# A nanobody against a bacterial single-stranded DNA-binding protein

The target was a single-stranded DNA-binding protein, or possibly one domain of it, from an Actinomycetota bacterium. Proteins of this family coat exposed DNA strands during replication and repair.

Target sequence: MATRFSAGNAVRTRFSILVSGVPMNVAIIAGQVLSKPNERRLESGDYATAFDVVTEGEEGRLTVPVNWITTVRALVSEGDEILVVGKVRRRFFQAAGHVQSRTELLAETVVAMRRRVAVRKAIEAAIRTIHAEQG

Starting nanobody, 120 residues: QVQLQESGGGLVQAGGSLRLSCAASGSTFSPDSVGWYRQAPGKQRELLASILDLGETYYADSVKDRFTISRDNAKNTVYLQINSLKPEDTAVYYCNSAYFDSGLKVTDYWGQGTQVTVSS

Backbone model:
């Protein structure tokens, strides 16, 4: 009685990061939507949907505020496991006699983590964006 | 370098309403704070309402039930709807687009103001 099994393939992964000195602002996070998203209808007719994502960092769990601008209502709910690709921005405003600030991830892409092909494509697209801005 | 022009002020009877407009030209509004202020003679200028580029709003407690700030990005214009006006609301109303770096105000731009006068 003979048993066969397939040999594993050796995989070589090489990462080359090309840095031309051009500034870049790309953020990728994955996590769970913490609370009910807050939707605003803008005067333009677009939607701004704000929500917090709980993710993992070197200092433990952290909450990232996200804002996502769409032309149709955003499909995102409390408890969703998502990947977000976007840019970090900080805004300041005066309220009650003092300056307040809001630092957030301005989302460009939001995908459900269960959609594994879409997740891979979103990450790959973000990497290509970094490469294109180099040149 | 943005230039701001307010309009929509005037004389109105108590209980009336006005819609003030602030049109930006030369550039778009700051992604930071855009605000409406007022100043009555002999009084300090006070912040009434502010709005961010994505429509988040803040109101002074004294006006939050009567005033509404909004914006139309396609028209590069911010509005202040002022309802249930009282003689105490008589003031010059100013629009401000403020730019910040690391929490410090770097630059701000003011319009010339629009007079609102509320008669009994």
């Amino acid at each position: 009685m003979a048993t066969r099994f397939s040999a594993g393939n050796a995989v070589r992964t090489r990462f080359s990061i090309l840095v031309s000195g051009v500034p870049m602002n790309v953020a990728i996070i994955a996590g769970q939507v913490l609370s009910k998203p807050n939707e605003r209808r803008l005067e333009s007719g677009d939607y701004a949907t704000a929500f917090d994502v709980v993710t993992e960092g070197e200092e433990g769990r952290l909450t990232v505020p996200v804002n996502w601008i769409t032309t149709v209502r955003a499909l995102v709910s409390e408890g969703d496991e998502i990947l977000v690709v976007g840019k970090v921005r900080r805004r300041f405003f005066q309220a009650a006699g003092h300056v307040q600030s809001r630092t957030e991830l301005l989302a460009e892409t939001v995908v459900a983590m269960r959609r594994r092909v879409a997740v891979r494509k979103a990450i790959e697209a973000a990497i290509r964006t970094i490469h294109a801005e180099q040149g | 370098q943005v230039q701001l022009q307010e309009s929509g002020g005037g004389l109105v009877q108590a209980g009336g309403s006005l819609r003030l407009s602030c049109a930006a030209s030369g550039s778009t509004f700051s992604p930071d704070s855009v605000g409406w202020y007022r100043q009555a003679p002999g009084k300090q200028r006070e912040l009434l309402a502010s709005i961010l580029d994505l429509g988040e709003t803040y109101y002074a407690d004294s006006v939050k039930d009567r005033f509404t700030i909004s914006r139309d990005n396609a028209k590069n214009t911010v509005y202040l709807q002022i309802n249930s006006l009282k003689p105490e609301d008589t003031a010059v109303y100013y629009c401000n687009s403020a730019y910040f770096d690391s929490g410090l105000k770097v630059t701000d731009y003011w319009g010339q103001g629009t007079q609102v006068t509320v008669s009994s």

The site centred on a target strand running from Arg89 to Phe93, where positive charges gave way to aromatic rings, and on the following loop, Gln94 to Val99. Asn67 and Ile69 lay on a nearby strand. Residues are numbered sequentially along each chain, not by an antibody scheme.

Nothing here was measured in a lab: every structure and every effect was a computer prediction. A script chose the edits and made each candidate from the best design so far.

## CDR2 and the arginine patch

The first candidate changed the binder's Leu54 to Gly and Gly103 to Ser. Leu54, in CDR2, had rested against the target's Asn67, Ile69 and Arg89, while Gly103, in CDR3, only grazed Phe92 and Val99. Predicted affinity decreased, and the nanobody could not be placed reliably. Losing leucine's nonpolar cover over Ile69 was a plausible cost, though either edit could have been responsible.

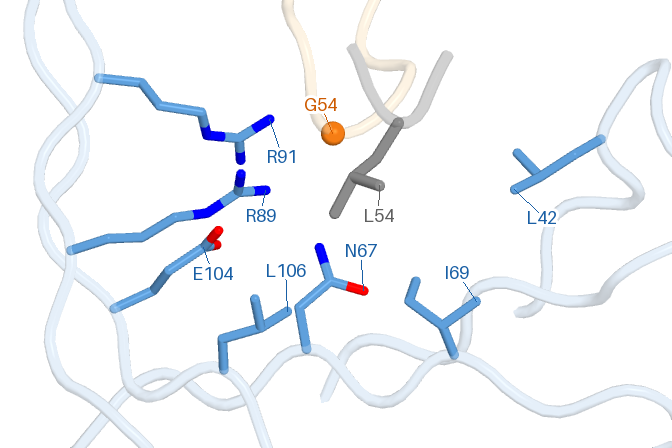
Leu54 to Gly near the target's Asn67, Ile69 and Arg89, laid onto the earlier pose, with the old side chain gray, the new one orange and target residues blue. These views use one predicted model apiece and draw its polar contacts as dashes; the text counts only contacts that most of the models share.

Next came Asp53 to Glu with Gly103 to Ile. The binder's Asp53 had formed salt bridges with the target's Arg89 and Arg91. Computed binding went down, leaving no dependable pose. Glutamate keeps the charge but reaches one carbon farther, which may have suited the arginines poorly; the bulky isoleucine was an equally possible cause.

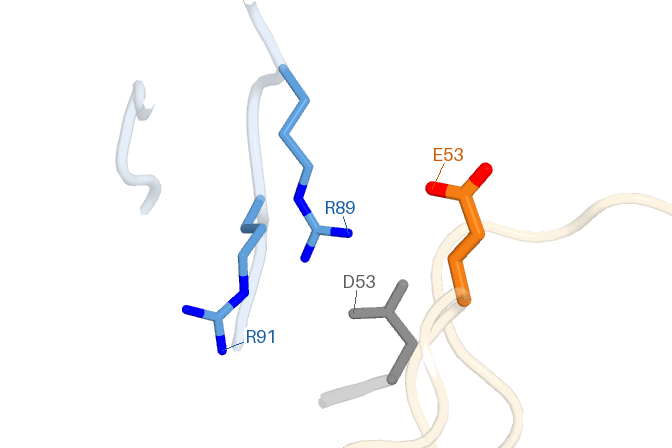
Asp53 to Glu beside the target's Arg89 and Arg91.

Another candidate paired Leu52 to Ile with Gly103 to Arg. The binder's Leu52 had lain against the target's Arg91 and Phe93. The pair came out behind in the prediction, with its placement unresolved. Isoleucine branches closer to the backbone and might have fitted differently, while the arginine brought positive charge toward an already positive site.

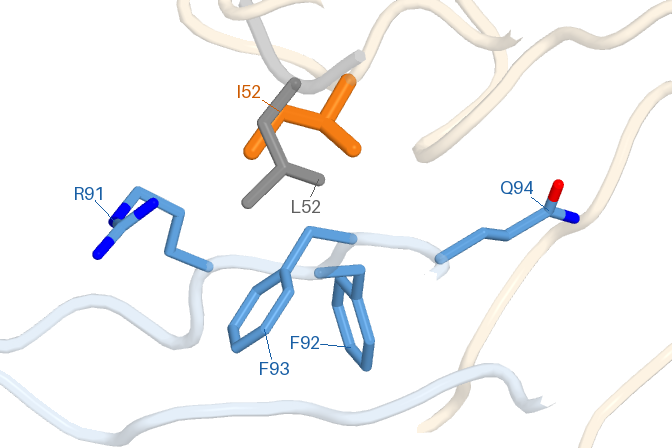
Leu52 to Ile with the target's Arg91 through Gln94.

## Around the target's Phe92

Two CDR3 neighbours changed together, Ser102 to Thr and Gly103 to Leu. Both had only brushed the target's Phe92, and the glycine Val99 as well. Predicted binding was weaker, and no trustworthy pose emerged. Such light contacts explained little, but both replacements were larger and may have restricted the loop's shape.

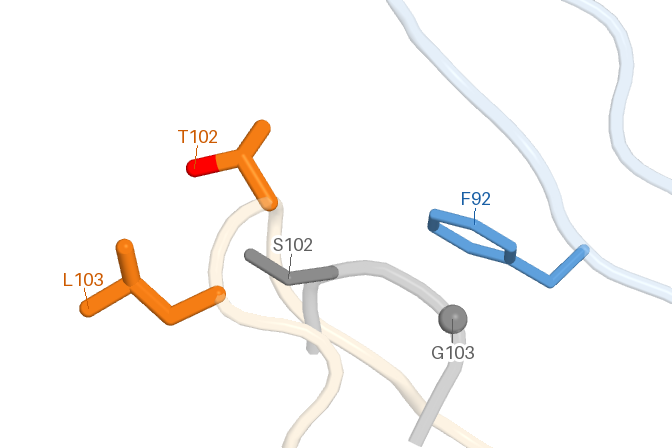
Ser102 to Thr and Gly103 to Leu near the target's Phe92, laid onto the earlier pose.

The following candidate combined Pro31 to Ser with Gly103 to Asn. Pro31, in CDR1, had made marginal contact with the target's Arg91. This one probably impaired predicted binding, though the call was uncertain, as was the pose. Proline stiffens a backbone and glycine permits unusual turns, so any loss may have come from altered loop geometry.

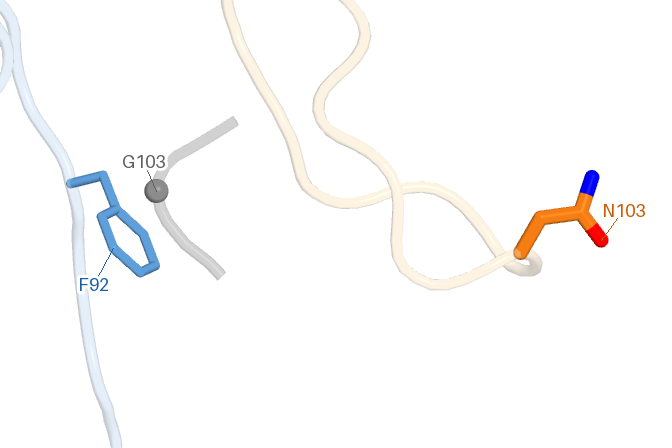
Gly103 to Asn near the target's Phe92, laid onto the earlier pose.

Elsewhere in CDR3, Phe100 to Val came with Lys105 to Thr. The binder's Phe100 had leaned on the target's Phe92 and Val99, and Lys105 had skimmed Gln94. Computed binding went down, without a credible pose to inspect. Valine offered less nonpolar surface, but that alone did not establish a need for the ring.

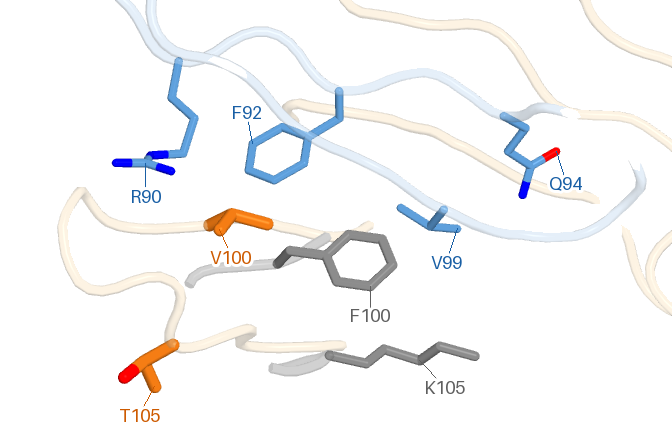
Phe100 to Val and Lys105 to Thr with the target's Arg90, Phe92, Gln94 and Val99.

## The three CDRs along the target strand

Leu54 to Phe was then tried with Gly103 to Ser, replacing the leucine that sat by the target's Asn67, Ile69 and Arg89. Predicted affinity decreased, and the docking was again unreliable. Both a smaller and a larger residue had now lost at binder position 54. Leucine may have been a good fit, but both candidates also carried Ser103, which could have explained both results.

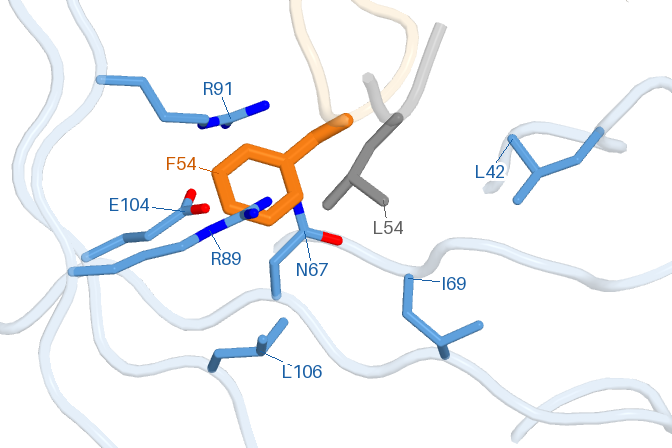
Leu54 to Phe among target residues including Asn67, Ile69 and Arg89, laid onto the earlier pose.

The next edits were Asp32 to Ala in CDR1 and Phe100 to Glu in CDR3. Asp32 had hydrogen-bonded to the backbone of the target's Phe92, while Phe100 contacted that residue and Val99. Predicted binding was much stronger, and this became the best design so far, with both edits carried forward.

The pose shifted, and Ala32 and Glu100 both settled against Phe92. The binder's Ser33 left Phe93 and hydrogen-bonded to Gln94, Ser50 traded its hydrogen bond to the Gln94 backbone for simple contact, and Leu54 took over from Leu52 against Arg91. Alanine may have been easier to bury beside an aromatic ring than charged aspartate. Glutamate may have suited the positive surroundings, although it formed no salt bridge. Neither edit could be credited separately.

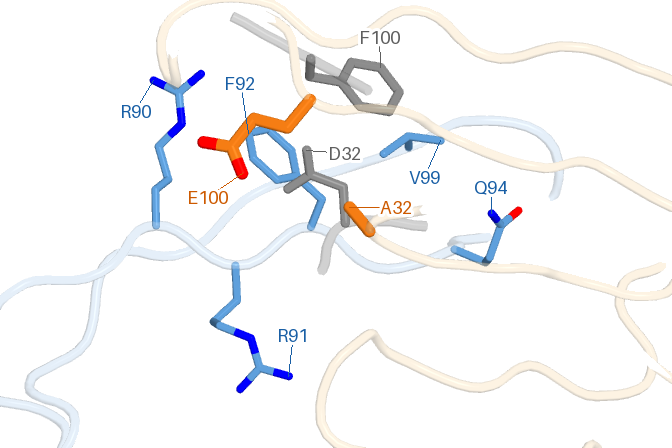
Phe100 to Glu and Asp32 to Ala with the target's Arg90, Arg91, Phe92, Gln94 and Val99.

## CDR3 and the target loop

Gly103 to Glu was paired with Val106 to Gly. In the shifted pose, the binder's Gly103 had a backbone hydrogen bond to the target's Arg90, and Val106 nestled against Phe92 and Val99. The candidate came out behind in the prediction. Glu103 held no lasting contact, Gly106 only just reached Phe92, and the framework's Tyr37 touched Gln94 without its former hydrogen bond. The lost hydrogen bonds and nonpolar contact probably accounted for the decline.

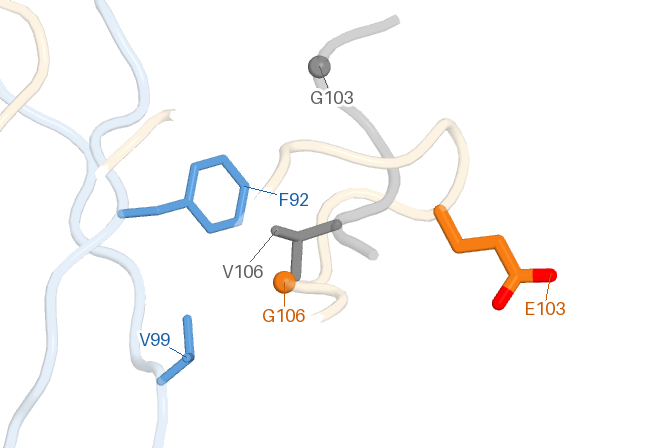
Val106 to Gly and Gly103 to Glu near the target's Phe92 and Val99.

At the base of CDR3, the next candidate changed Asn96 to Arg and Ala98 to Ser. Asn96 had hydrogen-bonded to the target's Gln94, and Ala98 had touched Val99. Predicted affinity increased, so both edits joined the best design so far.

Arg96 reached the backbone of the target's Ala95 and Gly97, while Ser98 took up hydrogen bonding to Gln94. The binder's Ser33 also drew in, adding hydrogen bonds to the Phe92 backbone and, through its own backbone, to Gln94, though Asp108 lost contact with Val99. The edits may have worked as a pair, with the long arginine engaging the loop's carbonyls and the small hydroxyl covering the glutamine.

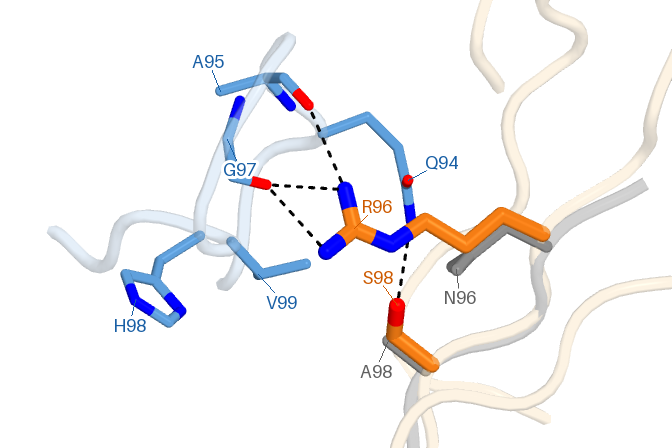
Asn96 to Arg and Ala98 to Ser against the target's Gln94, Ala95, Gly97, His98 and Val99.

## The aromatic pair and the flanking arginines

Back in CDR2, Ser50 to Thr came with Asp53 to Glu. The binder's Ser50 had sat against the target's Gln94, and Asp53 still bridged Arg89 and Arg91. Computed binding went down sharply, and no convincing pose remained. Glu53 had now lost with different partners, suggesting that length mattered alongside charge, although threonine's extra methyl could also have crowded Gln94.

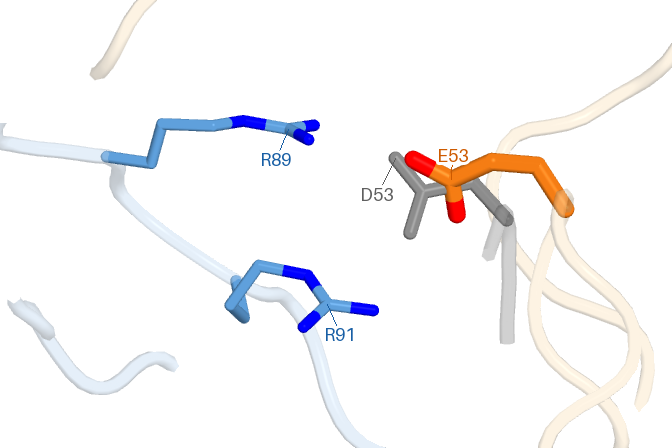
Asp53 to Glu by the target's Arg89 and Arg91, laid onto the earlier pose.

Leu52 to Lys and Val106 to Phe altered the binder residues lying against the target's Phe93 and against Phe92 and Val99, respectively. They were predicted to impair binding severely, and the complex had no well-defined arrangement. Lysine placed a positive charge near Arg91, and phenylalanine may have overfilled valine's space. With the earlier Ile52 and Gly106 results, this hinted that both spots were particular about shape.

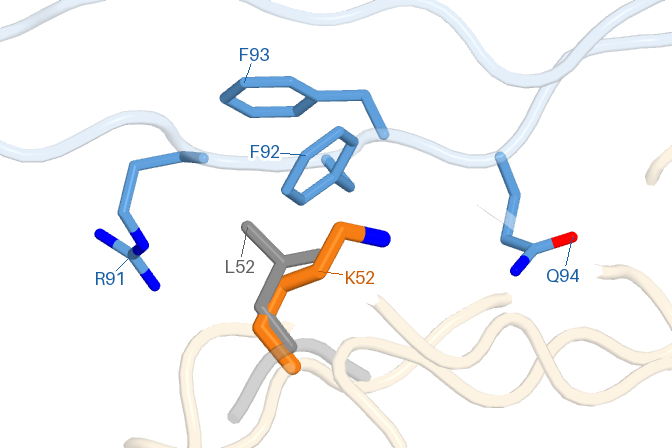
Leu52 to Lys with the target's Arg91 through Gln94, laid onto the earlier pose.

The next candidate carried Ala32 to Arg and Asp53 to Gln, replacing the binder's small contact with the target's Phe92 and its acidic partner for Arg89 and Arg91. Predicted binding was far weaker, with no reliable placement. Glutamine cannot form salt bridges, and arginine added both bulk and positive charge, so each edit plausibly mismatched this surface.

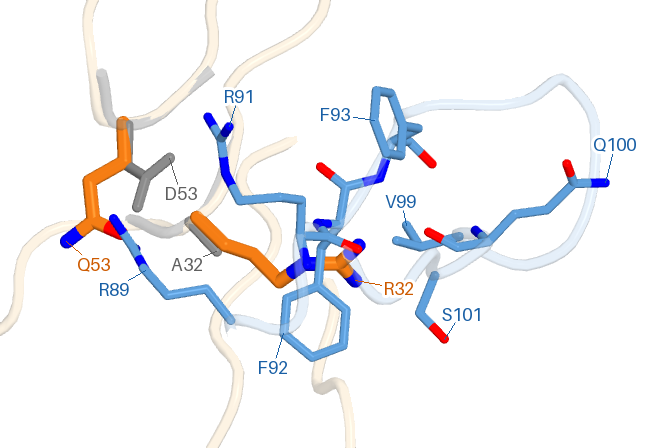
Asp53 to Gln and Ala32 to Arg near target residues including Arg89, Arg91 and Phe92, laid onto the earlier pose.

## Around the target's Gln94

Gly35 to Gln and Ser98 to Gln both concerned the target's Gln94, which the binder's glycine had lightly touched and its serine had hydrogen-bonded. Predicted affinity decreased steeply, and the pose became uncertain. Glutamine can hydrogen-bond too, but the longer side chains probably left too little room for the target's own.

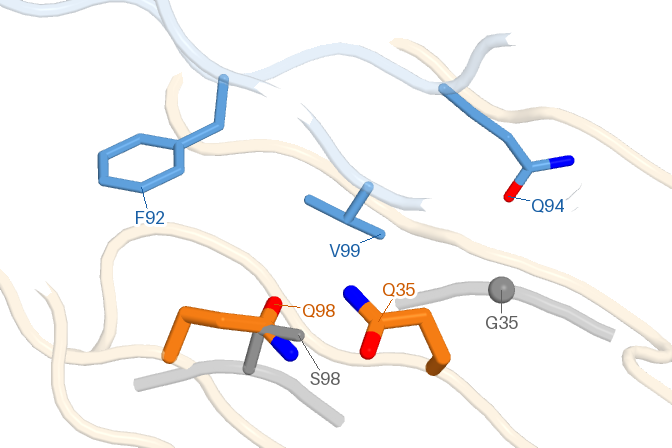
Ser98 to Gln and Gly35 to Gln with the target's Phe92, Gln94 and Val99.

Then came Val34 to Ile and Ile51 to Phe, at binder positions that had only fringe contact with the target's Gln94 and Glu43, respectively. The candidate came out far behind in the prediction. Neither new residue kept a consistent hold on the target, and the pose moved. Ser33 lost its hydrogen bonds to Phe92 and Gln94, while the framework's Tyr37 and Leu47 found the Val99 backbone and Gly97. These positions usually face a nanobody's core, so added bulk may have displaced the binding loops from within.

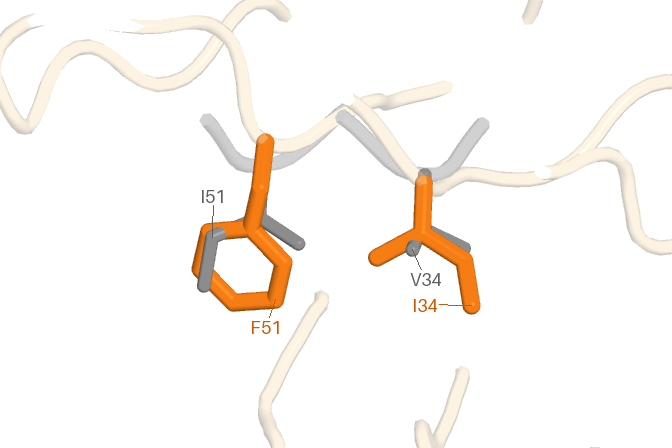
Val34 to Ile and Ile51 to Phe, with the old binder laid onto the new pose and no target residue close enough to draw.

Ser33 to Leu was combined with Arg96 to Lys. The binder's Ser33 had hydrogen-bonded to the target's Gln94 and the Phe92 backbone, and Arg96 to the backbone of Ala95 and Gly97. Computed binding went down heavily, and the nanobody found no dependable position. Leucine has no hydroxyl, and lysine lacks arginine's broad hydrogen-bonding tip, so both ends of the network may have suffered.

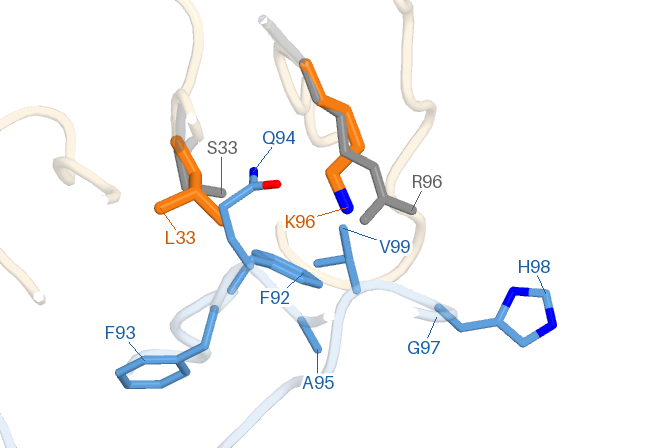
Ser33 to Leu and Arg96 to Lys along the target's Phe92 to Val99 stretch, laid onto the earlier pose.

## Both flanks of the site

Gly35 to Tyr came with Leu54 to Arg. The glycine lay just within reach of the target's Gln94, and the leucine now covered Ile69, Arg91 and Leu106. Predicted binding was much weaker, and the nanobody adopted a different pose. Tyr35 pressed against Gln94, while Arg54 met the target's Ala50, Pro65 and Val66 backbone, formed a salt bridge with its Asp52 and sat close to its like-charged Arg102. The new contacts apparently could not make up for the abandoned fit.

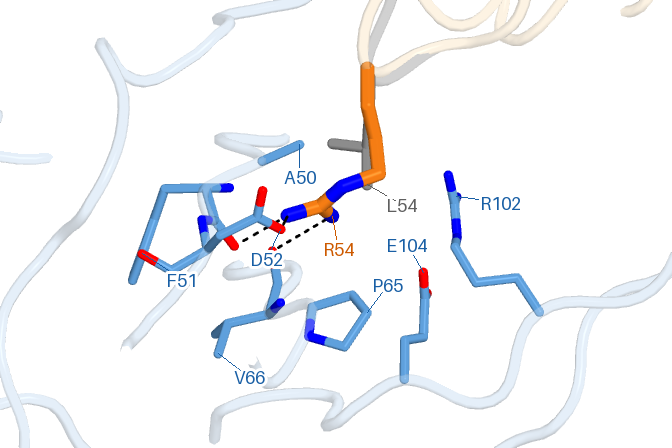
Leu54 to Arg among target residues including Asp52, Pro65, Val66 and Arg102, with the old binder laid onto the new pose.

Arg96 to Asn and Glu100 to Phe restored two starting residues in CDR3. Arg96 had held the backbone of the target's Ala95 and Gly97, and Glu100 had rested against Phe92. Predicted affinity decreased greatly, leaving no reliable pose. Ala32 and Ser98 were therefore not enough on their own, and at least one of Arg96 and Glu100 appeared important.

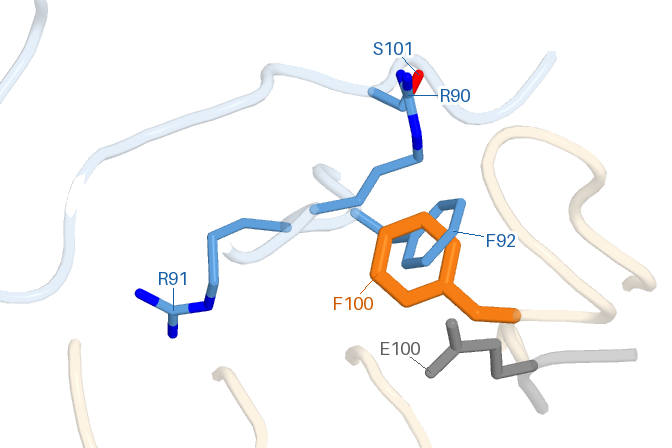
Glu100 to Phe near the target's Arg90, Arg91, Phe92 and Ser101, laid onto the earlier pose.

## What this target wants from a binder

The best design overall carried Asp32 to Ala, Asn96 to Arg, Ala98 to Ser and Phe100 to Glu. Its predicted binding was far stronger than the starting nanobody's, although the modelled interface was only moderately certain.

Final sequence: QVQLQESGGGLVQAGGSLRLSCAASGSTFSPASVGWYRQAPGKQRELLASILDLGETYYADSVKDRFTISRDNAKNTVYLQINSLKPEDTAVYYCRSSYEDSGLKVTDYWGQGTQVTVSS

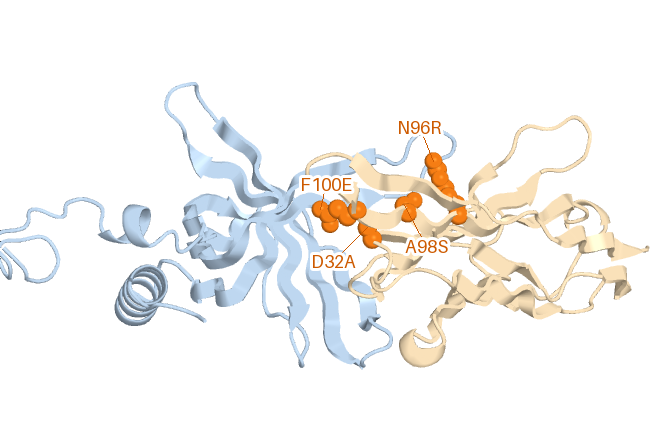
The final complex, with the target pale blue, the binder pale orange and side chains that differ from the start as orange spheres.

Every candidate changed two residues, so preferences at single positions remain inferences. The predictions favored small polar side chains around the target's Gln94, namely the binder's Ser33, Ser50 and Ser98, with Gly35 leaving room and the framework's Tyr37 and Leu47 completing the pocket. Arg96 supplied the reach to hydrogen-bond with the loop backbone beyond it.

Against the target's Phe92, they favored the binder's compact Ala32 and Val106 together with Glu100. Leucines at binder positions 52 and 54 suited the target's Phe93 and Ile69. The target's Arg89 and Arg91 were best met by the short, acidic Asp53, supported by Glu56 at Arg91.

The predictions argued against adding bulk around Gln94 or at binder positions 34 and 51, placing positive charge at positions 32, 52 or 54, lengthening or neutralizing Asp53, and replacing Gly103.